Editing a minibinder against an ASCH domain

A tryptophan on a strand, with an aspartate and a tyrosine close by, marks the site on this target, a bacterial ASCH domain-containing protein. All structures and binding changes here come from computer prediction, with no laboratory measurement.

Target: MTDIAERWWQALRRDRPDLALPEQYDLWYFGDSEDLARELLELVLAGTKTATAGLVWGADEAGTPKPGGYSLITDFDGTPRCVLQTMEVRVLPFDRVDAAFAHDEGEDDRSLASWREAHWSYFGRRCAELGREPTLDMPVFCERFRLVYPQPRG

Starting binder: RDRALFALIDAILRDPRLSEEEQQSRFARAFNRSVGAPLSNRERGRLLQRLFRFFRNPDASDEEEREAVERLRRSGATDERLFVYRRLLERFR

Co-folded model of the target and the binder:
């Protein structure tokens, strides 16, 4: 018996063969809390958020996205909500993330200053879990993606 | 603790009053609130799916997991599910 996410994925593949979805996908939610997961997901569904960043050296290398890969995004309780396809991945030092990427991530006022403040805090929590301090040169993956399903309304 | 989370998840999946969707939702929520597993979001998702599959149907799990359970059963162990649960958690350190 497959889990609910896998059943959802296979049903979507059957019902929407035009999307050409593969067998393999990553399953995850945004952020590190229920509220943040909900907020960031809503930005994706609205078309405002088309990028995401994650810590590389402090997490695990197997969690780094690959261009062309698919993600099934859930809310915090694992309920499937949308499908993304990774379009571009860059790994950069934290202090080299630029304003264009911050804008595409679509959070807060979309400025680089706000991005740096929020992500320093977020990555700081990740580093603390690893017993480390955040640094300006900590490697961050910068992923751009497109919303595959549900398709944007406009 | 691992043991407390295991017991909570096991109780959720054994509760006949919950639908399968409710069981999975509560399982995922309990797992995602867990502290001390500094996993990427993608690795967390992979582990969650493997744990759900294992708890739901241990016999359909990965060959390594099935072999570990069988060895413990032959030795008379009473808590082989907790052992495999801990091994799965350790894989994502």
């Amino acid at each position: 018996m497959t889990d609910i996410a896998e059943r959802w994925w296979q049903a979507l593949r059957r019902d929407r063969p035009d999307l050409a979805l593969p067998e393999q996908y990553d399953l995850w939610y945004f952020g590190d809390s229920e509220d943040l997961a909900r907020e960031l997901l809503e930005l994706v569904l609205a078309g405002t958020k088309t990028a995401t960043a994650g810590l590389v050296w402090g997490a695990d290398e197997a969690g780094t996205p690959k261009p062309g890969g698919y993600s099934l995004i859930t809310d915090f309780d694992g309920t499937p909500r949308c499908v993304l396809q990774t379009m571009e991945v860059r790994v950069l030092p934290f202090d080299r993330v630029d304003a264009a990427f911050a804008h595409d991530e679509g959070e807060d006022d979309r400025s680089l200053a706000s991005w740096r403040e929020a992500h320093w805090s977020y990555f700081g929590r990740r580093c603390a879990e690893l017993g480390r301090e955040p640094t300006l040169d900590m490697p961050v993956f910068c992923e751009r993606f497109r919303l595959v399903y549900p398709q944007p309304r406009g | 603790r691992d043991r407390a989370l295991f017991a909570l998840i096991d109780a959720i999946l054994r509760d006949p009053r919950l639908s399968e969707e409710e069981q999975q939702s509560r399982f995922a929520r309990a797992f995602n609130r867990s502290v001390g597993a500094p996993l990427s979001n993608r690795e967390r998702g992979r582990l969650l799916q493997r744990l759900f599959r294992f708890f739901r149907n241990p016999d359909a799990s990965d060959e390594e997991e099935r072999e570990a359970v069988e060895r413990l059963r032959r030795s008379g162990a009473t808590d082989e599910r907790l052992f495999v649960y801990r091994r799965l958690l350790e894989r994502f350190r």

Each step edits the incumbent, the best binder so far, and is compared with it.

1. Q: What does Leu39Phe + Gly45Ile do? A: Predicted affinity decreases sharply. In the starting binder, loop residue Leu39 hydrogen-bonds through its backbone to target Arg126, and Gly45 in helix 3 grazes target Leu27. The variant has no reliable pose, perhaps because a branched side chain cannot fit where glycine sits.

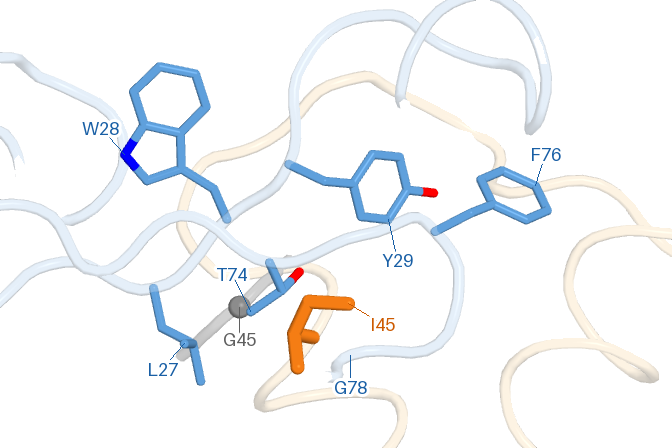
Gly45Ile near target Leu27, Trp28 and Tyr29, with the old side chain gray, the new one orange and target residues blue. Dashes in these pictures mark polar contacts in a single prediction; only those that persist from model to model count as bonds in the text.

2. Q: How does Asn32Ser + Arg42Lys fare? A: There is a large decrease in predicted affinity, and the placement becomes uncertain. Asn32, in helix 2, rests on target Tyr29 and Phe76. Arg42, in helix 3, packs against target Trp28, salt-bridges Asp26 and Glu143, and hydrogen-bonds to Ser71. Lysine keeps the charge but probably cannot reproduce this network.

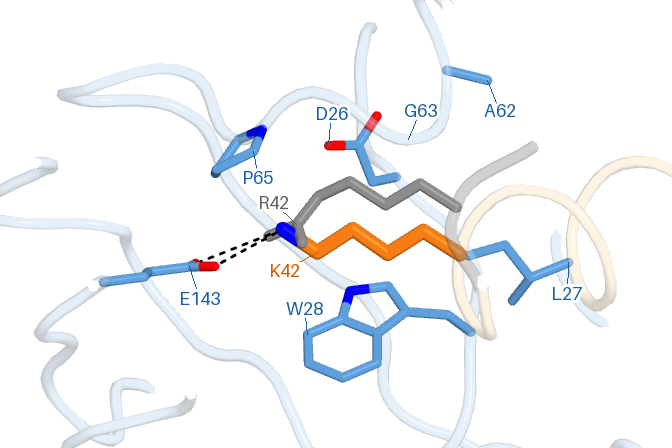
Arg42Lys beside target Asp26, Trp28 and Glu143.

3. Q: What follows from Gln24Leu + Arg46Asn? A: Predicted affinity decreases steeply, with no convincing pose. Gln24, in helix 2, hydrogen-bonds to the backbone of target Ile4, and Arg46, in helix 3, salt-bridges target Asp26. Leucine's side chain cannot hydrogen-bond and asparagine is uncharged, so either edit could matter.

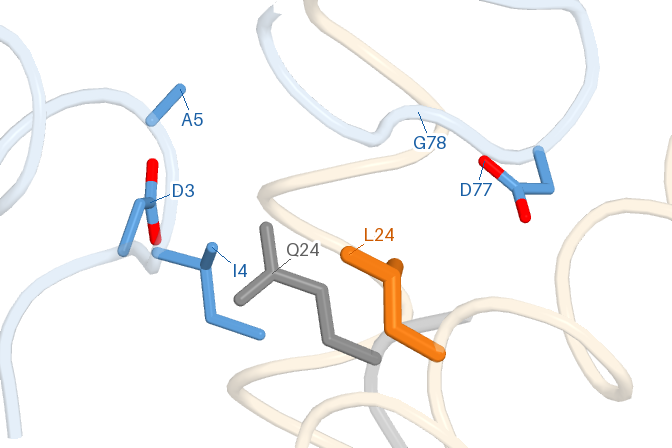
Gln24Leu beside target Asp3 and Ile4.

4. Q: And Arg42Val + Arg44Ile, both in helix 3? A: Predicted affinity decreases greatly, and no dependable pose emerges. Arg44 packs on target Tyr29 but lies near the like-charged Arg126. Any relief of that repulsion is presumably outweighed, since valine cannot form Arg42's salt bridges.

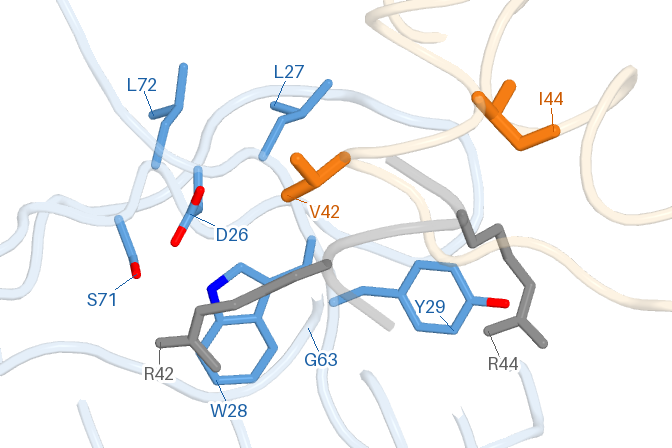
Arg42Val + Arg44Ile laid onto the earlier design's pose, near target Asp26, Trp28 and Tyr29.

5. Q: What comes of Gln24Glu + Pro38Ala? A: Predicted affinity increases, and this variant becomes the incumbent. Glu24 keeps the bond to target Ile4's backbone and adds packing on Asp3. In the loop, Pro38 lay against target Leu130; Ala38 instead packs on Glu129 and bonds through its backbone to Arg126, as Leu39 formerly did. Binder Glu20 loses its salt bridge to target Arg7. Removing proline may let the loop settle better, but neither edit is tested alone.

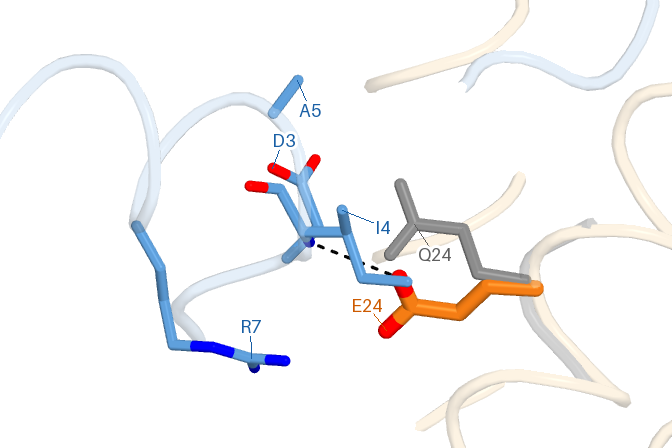
Gln24Glu beside target Asp3, Ile4 and Arg7.

6. Q: How does the loop respond to Ala38Leu + Leu39Asp? A: Predicted affinity decreases heavily. Leu38 keeps the backbone bond to target Arg126 but leaves Glu129. Asp39 lies against target Gly58 and Leu130, a poor setting for a charge. Binder Ala37 loses its hold on target Arg125 and Arg126, suggesting a displaced loop.

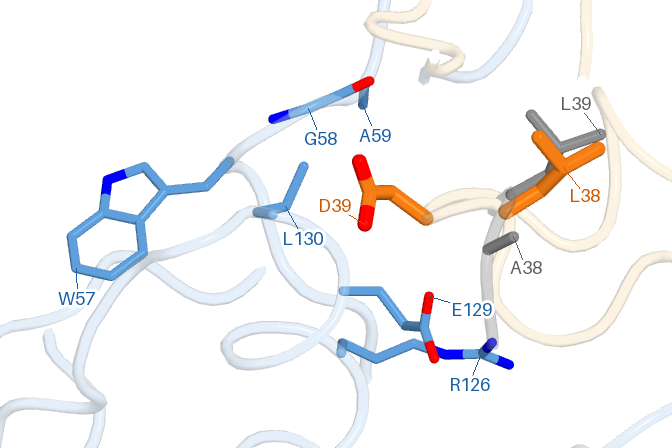
Ala38Leu + Leu39Asp near target Gly58, Arg126, Glu129 and Leu130.

7. Q: What about Ala38Tyr + Arg42His? A: The decrease in predicted affinity is large. Tyr38 packs on target Glu129 but drops the Arg126 bond. His42 still reaches target Asp26 and Trp28, yet both salt bridges and the Ser71 bond disappear. Histidine, shorter and mostly neutral, seems ill suited to this acidic spot.

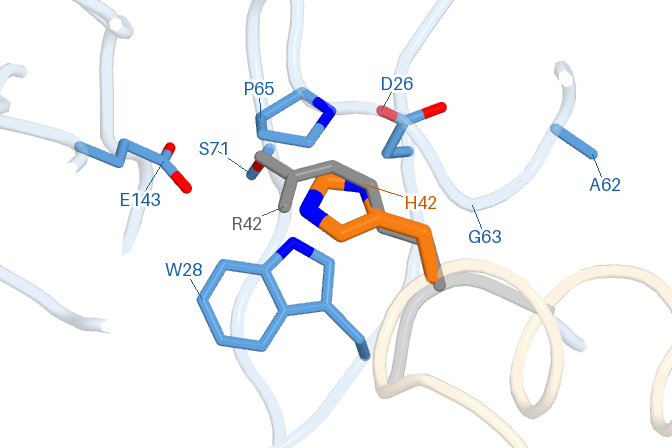
Arg42His among target Asp26, Trp28, Ser71 and Glu143.

8. Q: What is the effect of Ala38Arg + Ala60Leu? A: Predicted affinity decreases. Arg38 only brushes target Glu129 and Leu130, forming no salt bridge, and the bond to target Arg126 passes back to binder Leu39. Loop position 60 makes no lasting contact before or after, so suspicion leans toward Arg38.

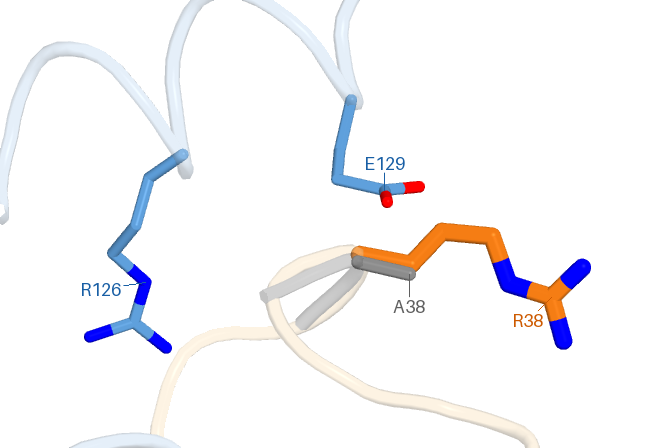
Ala38Arg near target Arg126 and Glu129.

9. Q: Where does Arg29Leu + Leu39Ala lead? A: To a decrease in predicted affinity. In helix 2, Leu29 packs on target Phe76 and Asp77 but gives up arginine's salt bridges to Glu34 and Asp77, a plausible cost. Ala39, like leucine, hardly meets target Arg126.

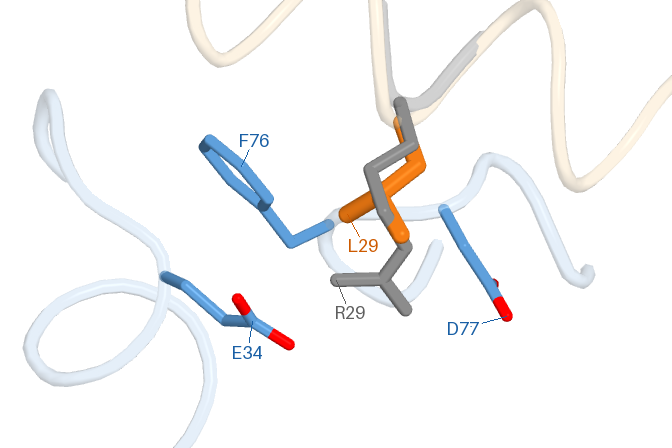
Arg29Leu beside target Glu34, Phe76 and Asp77.

10. Q: How does helix 3 take Glu43Thr + Gly45Phe? A: Predicted affinity decreases sharply, leaving no trustworthy pose. Glu43 bonds to the backbone of target Asp60 despite their matching charges, and threonine may be too short for that. As in step 1, bulk at position 45 may crowd target Leu27.

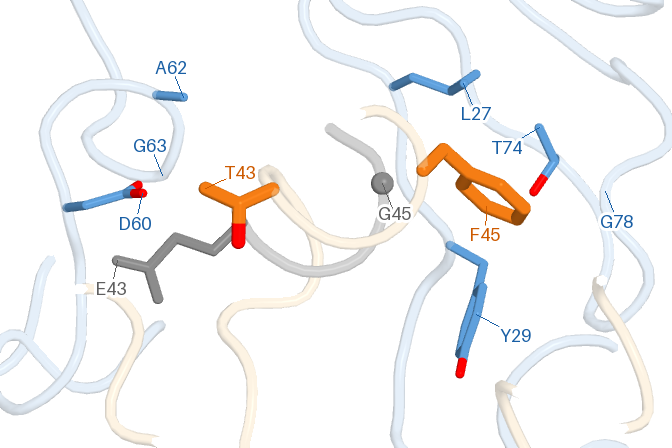
Glu43Thr + Gly45Phe near target Leu27, Asp60 and Gly63.

11. Q: What happens with Asp2Gly + Gln49Arg? A: Predicted affinity increases, and both edits pass into the new incumbent. In helix 3, Gln49 hydrogen-bonded to target Asp3 and Tyr25. Arg49 keeps the Tyr25 bond, packs on Tyr25 and Leu27, and salt-bridges Asp3 and Glu6. Position 2, in helix 1, has no stable contact either way, so charge pairing is the likelier, though unproven, explanation.

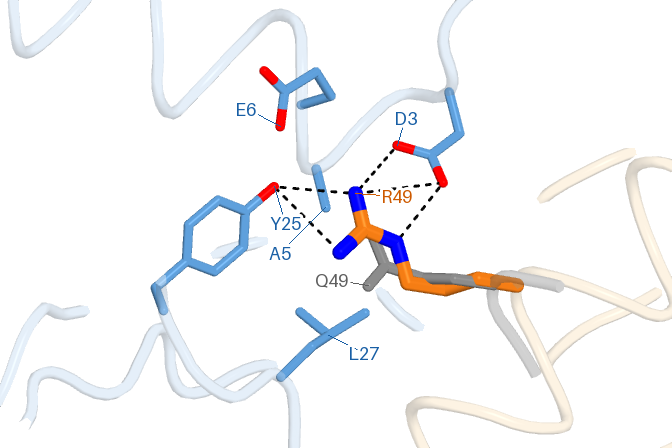
Gln49Arg among target Asp3, Glu6, Tyr25 and Leu27.

12. Q: What does Leu39Ala + Val84Ala bring? A: Predicted affinity decreases. Position 39 still just skims target Arg126, and position 84, in helix 5, never settles against the target. Binder Asn41 even gains bonds to target Gly31 and Tyr122. The contacts do not explain the loss; the larger side chains may support the binder's own fold.

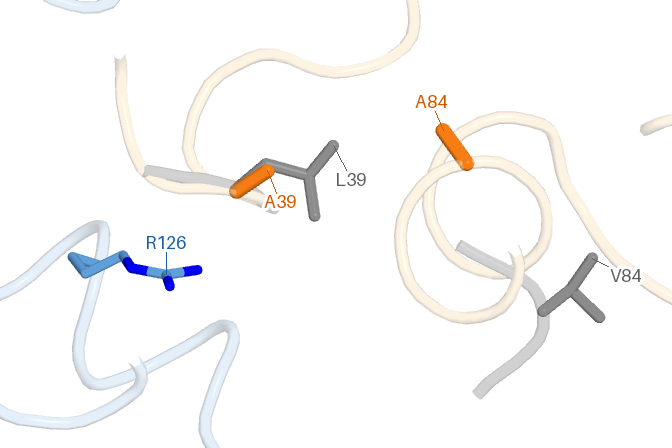
Leu39Ala + Val84Ala, with target Arg126.

13. Q: How does Asn32Gln + Ala38Phe compare? A: Predicted affinity decreases by a wide margin. Gln32 still packs on target Tyr29 and Phe76, but its hydrogen bond moves from Phe76's backbone to Tyr29. Phe38 loses the bond to target Arg126. Binder Ser25 and Ala28 both let go of target Asp77, suggesting that helix 2 shifts.

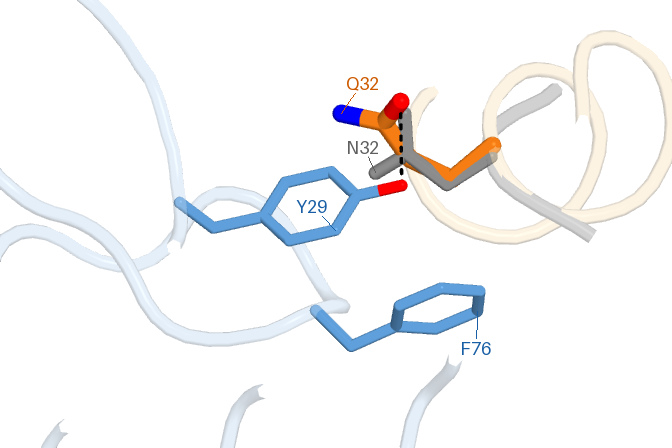
Asn32Gln beside target Tyr29 and Phe76.

14. Q: What results from Ala37Pro + Leu39Ala in the loop? A: A decrease in predicted affinity. Pro37 keeps alanine's contacts with target Arg125 and Arg126 and adds Glu129, while binder Arg44 loses its bond to target Tyr29's backbone. Leu39Ala also features in steps 9 and 12, so it may be a shared cost.

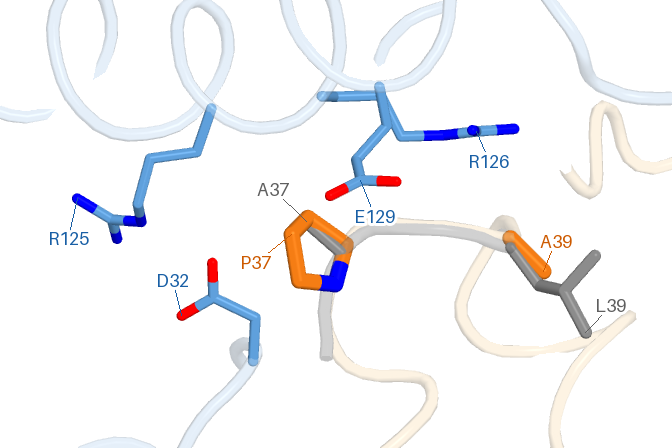
Ala37Pro + Leu39Ala near target Arg125, Arg126 and Glu129.

15. Q: What does Ser25Asp + Leu39Asp do? A: Predicted affinity decreases steeply, and the pose is unresolved. Ser25, in helix 2, hydrogen-bonds to target Asp77, which would probably repel an aspartate. Asp39 also accompanies the large loss in step 6, so the blame cannot be divided.

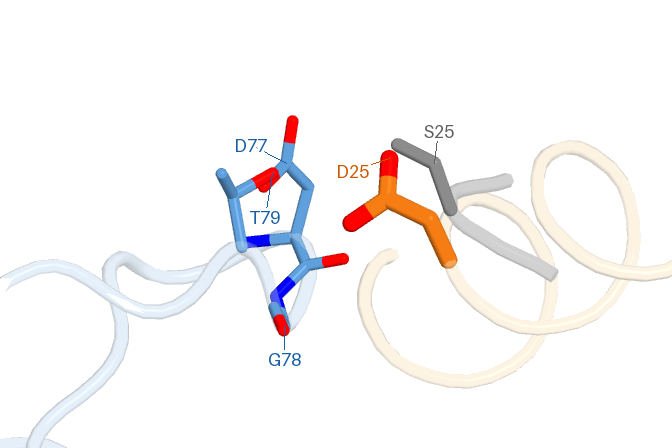
Ser25Asp laid onto the earlier design's pose, near target Asp77 and Gly78.

The best design overall comes from step 11. It carries Asp2Gly + Gln24Glu + Pro38Ala + Gln49Arg, with a confidently modelled interface and higher predicted affinity than the start.

Final binder: RGRALFALIDAILRDPRLSEEEQESRFARAFNRSVGAALSNRERGRLLRRLFRFFRNPDASDEEEREAVERLRRSGATDERLFVYRRLLERFR

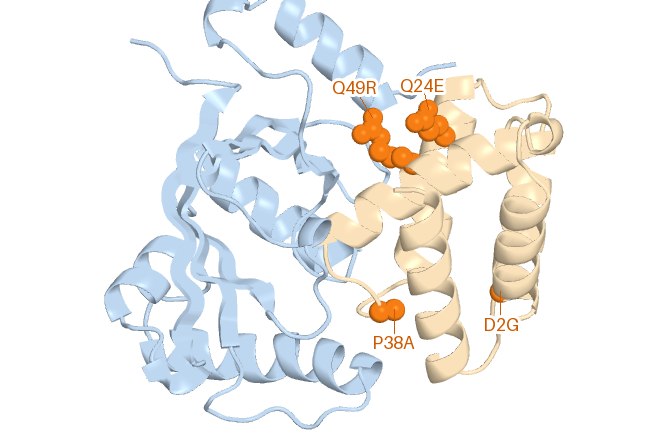
The final complex, with the target pale blue, the binder pale orange and side chains that differ from the start as orange spheres.

What does this target want? Because the edits come in pairs, single-position lessons are inferences. The predictions favor binder arginines facing its acidic patches: Arg42 against Trp28, Asp26 and Glu143, Arg49 at Asp3 and Glu6, Arg29 at Glu34, and Arg46 at Asp60. In helix 2, they favor polar side chains: Glu24 for target Ile4's backbone, Ser25 for Asp77 and Asn32 for Phe76's backbone. In the loop, they favor alanines at 37 and 38, whose backbones hold target Arg126, followed by Leu39. They argue against replacing Arg42, even with lysine, against bulk at 38 or 45, and against aspartate at 25 or 39.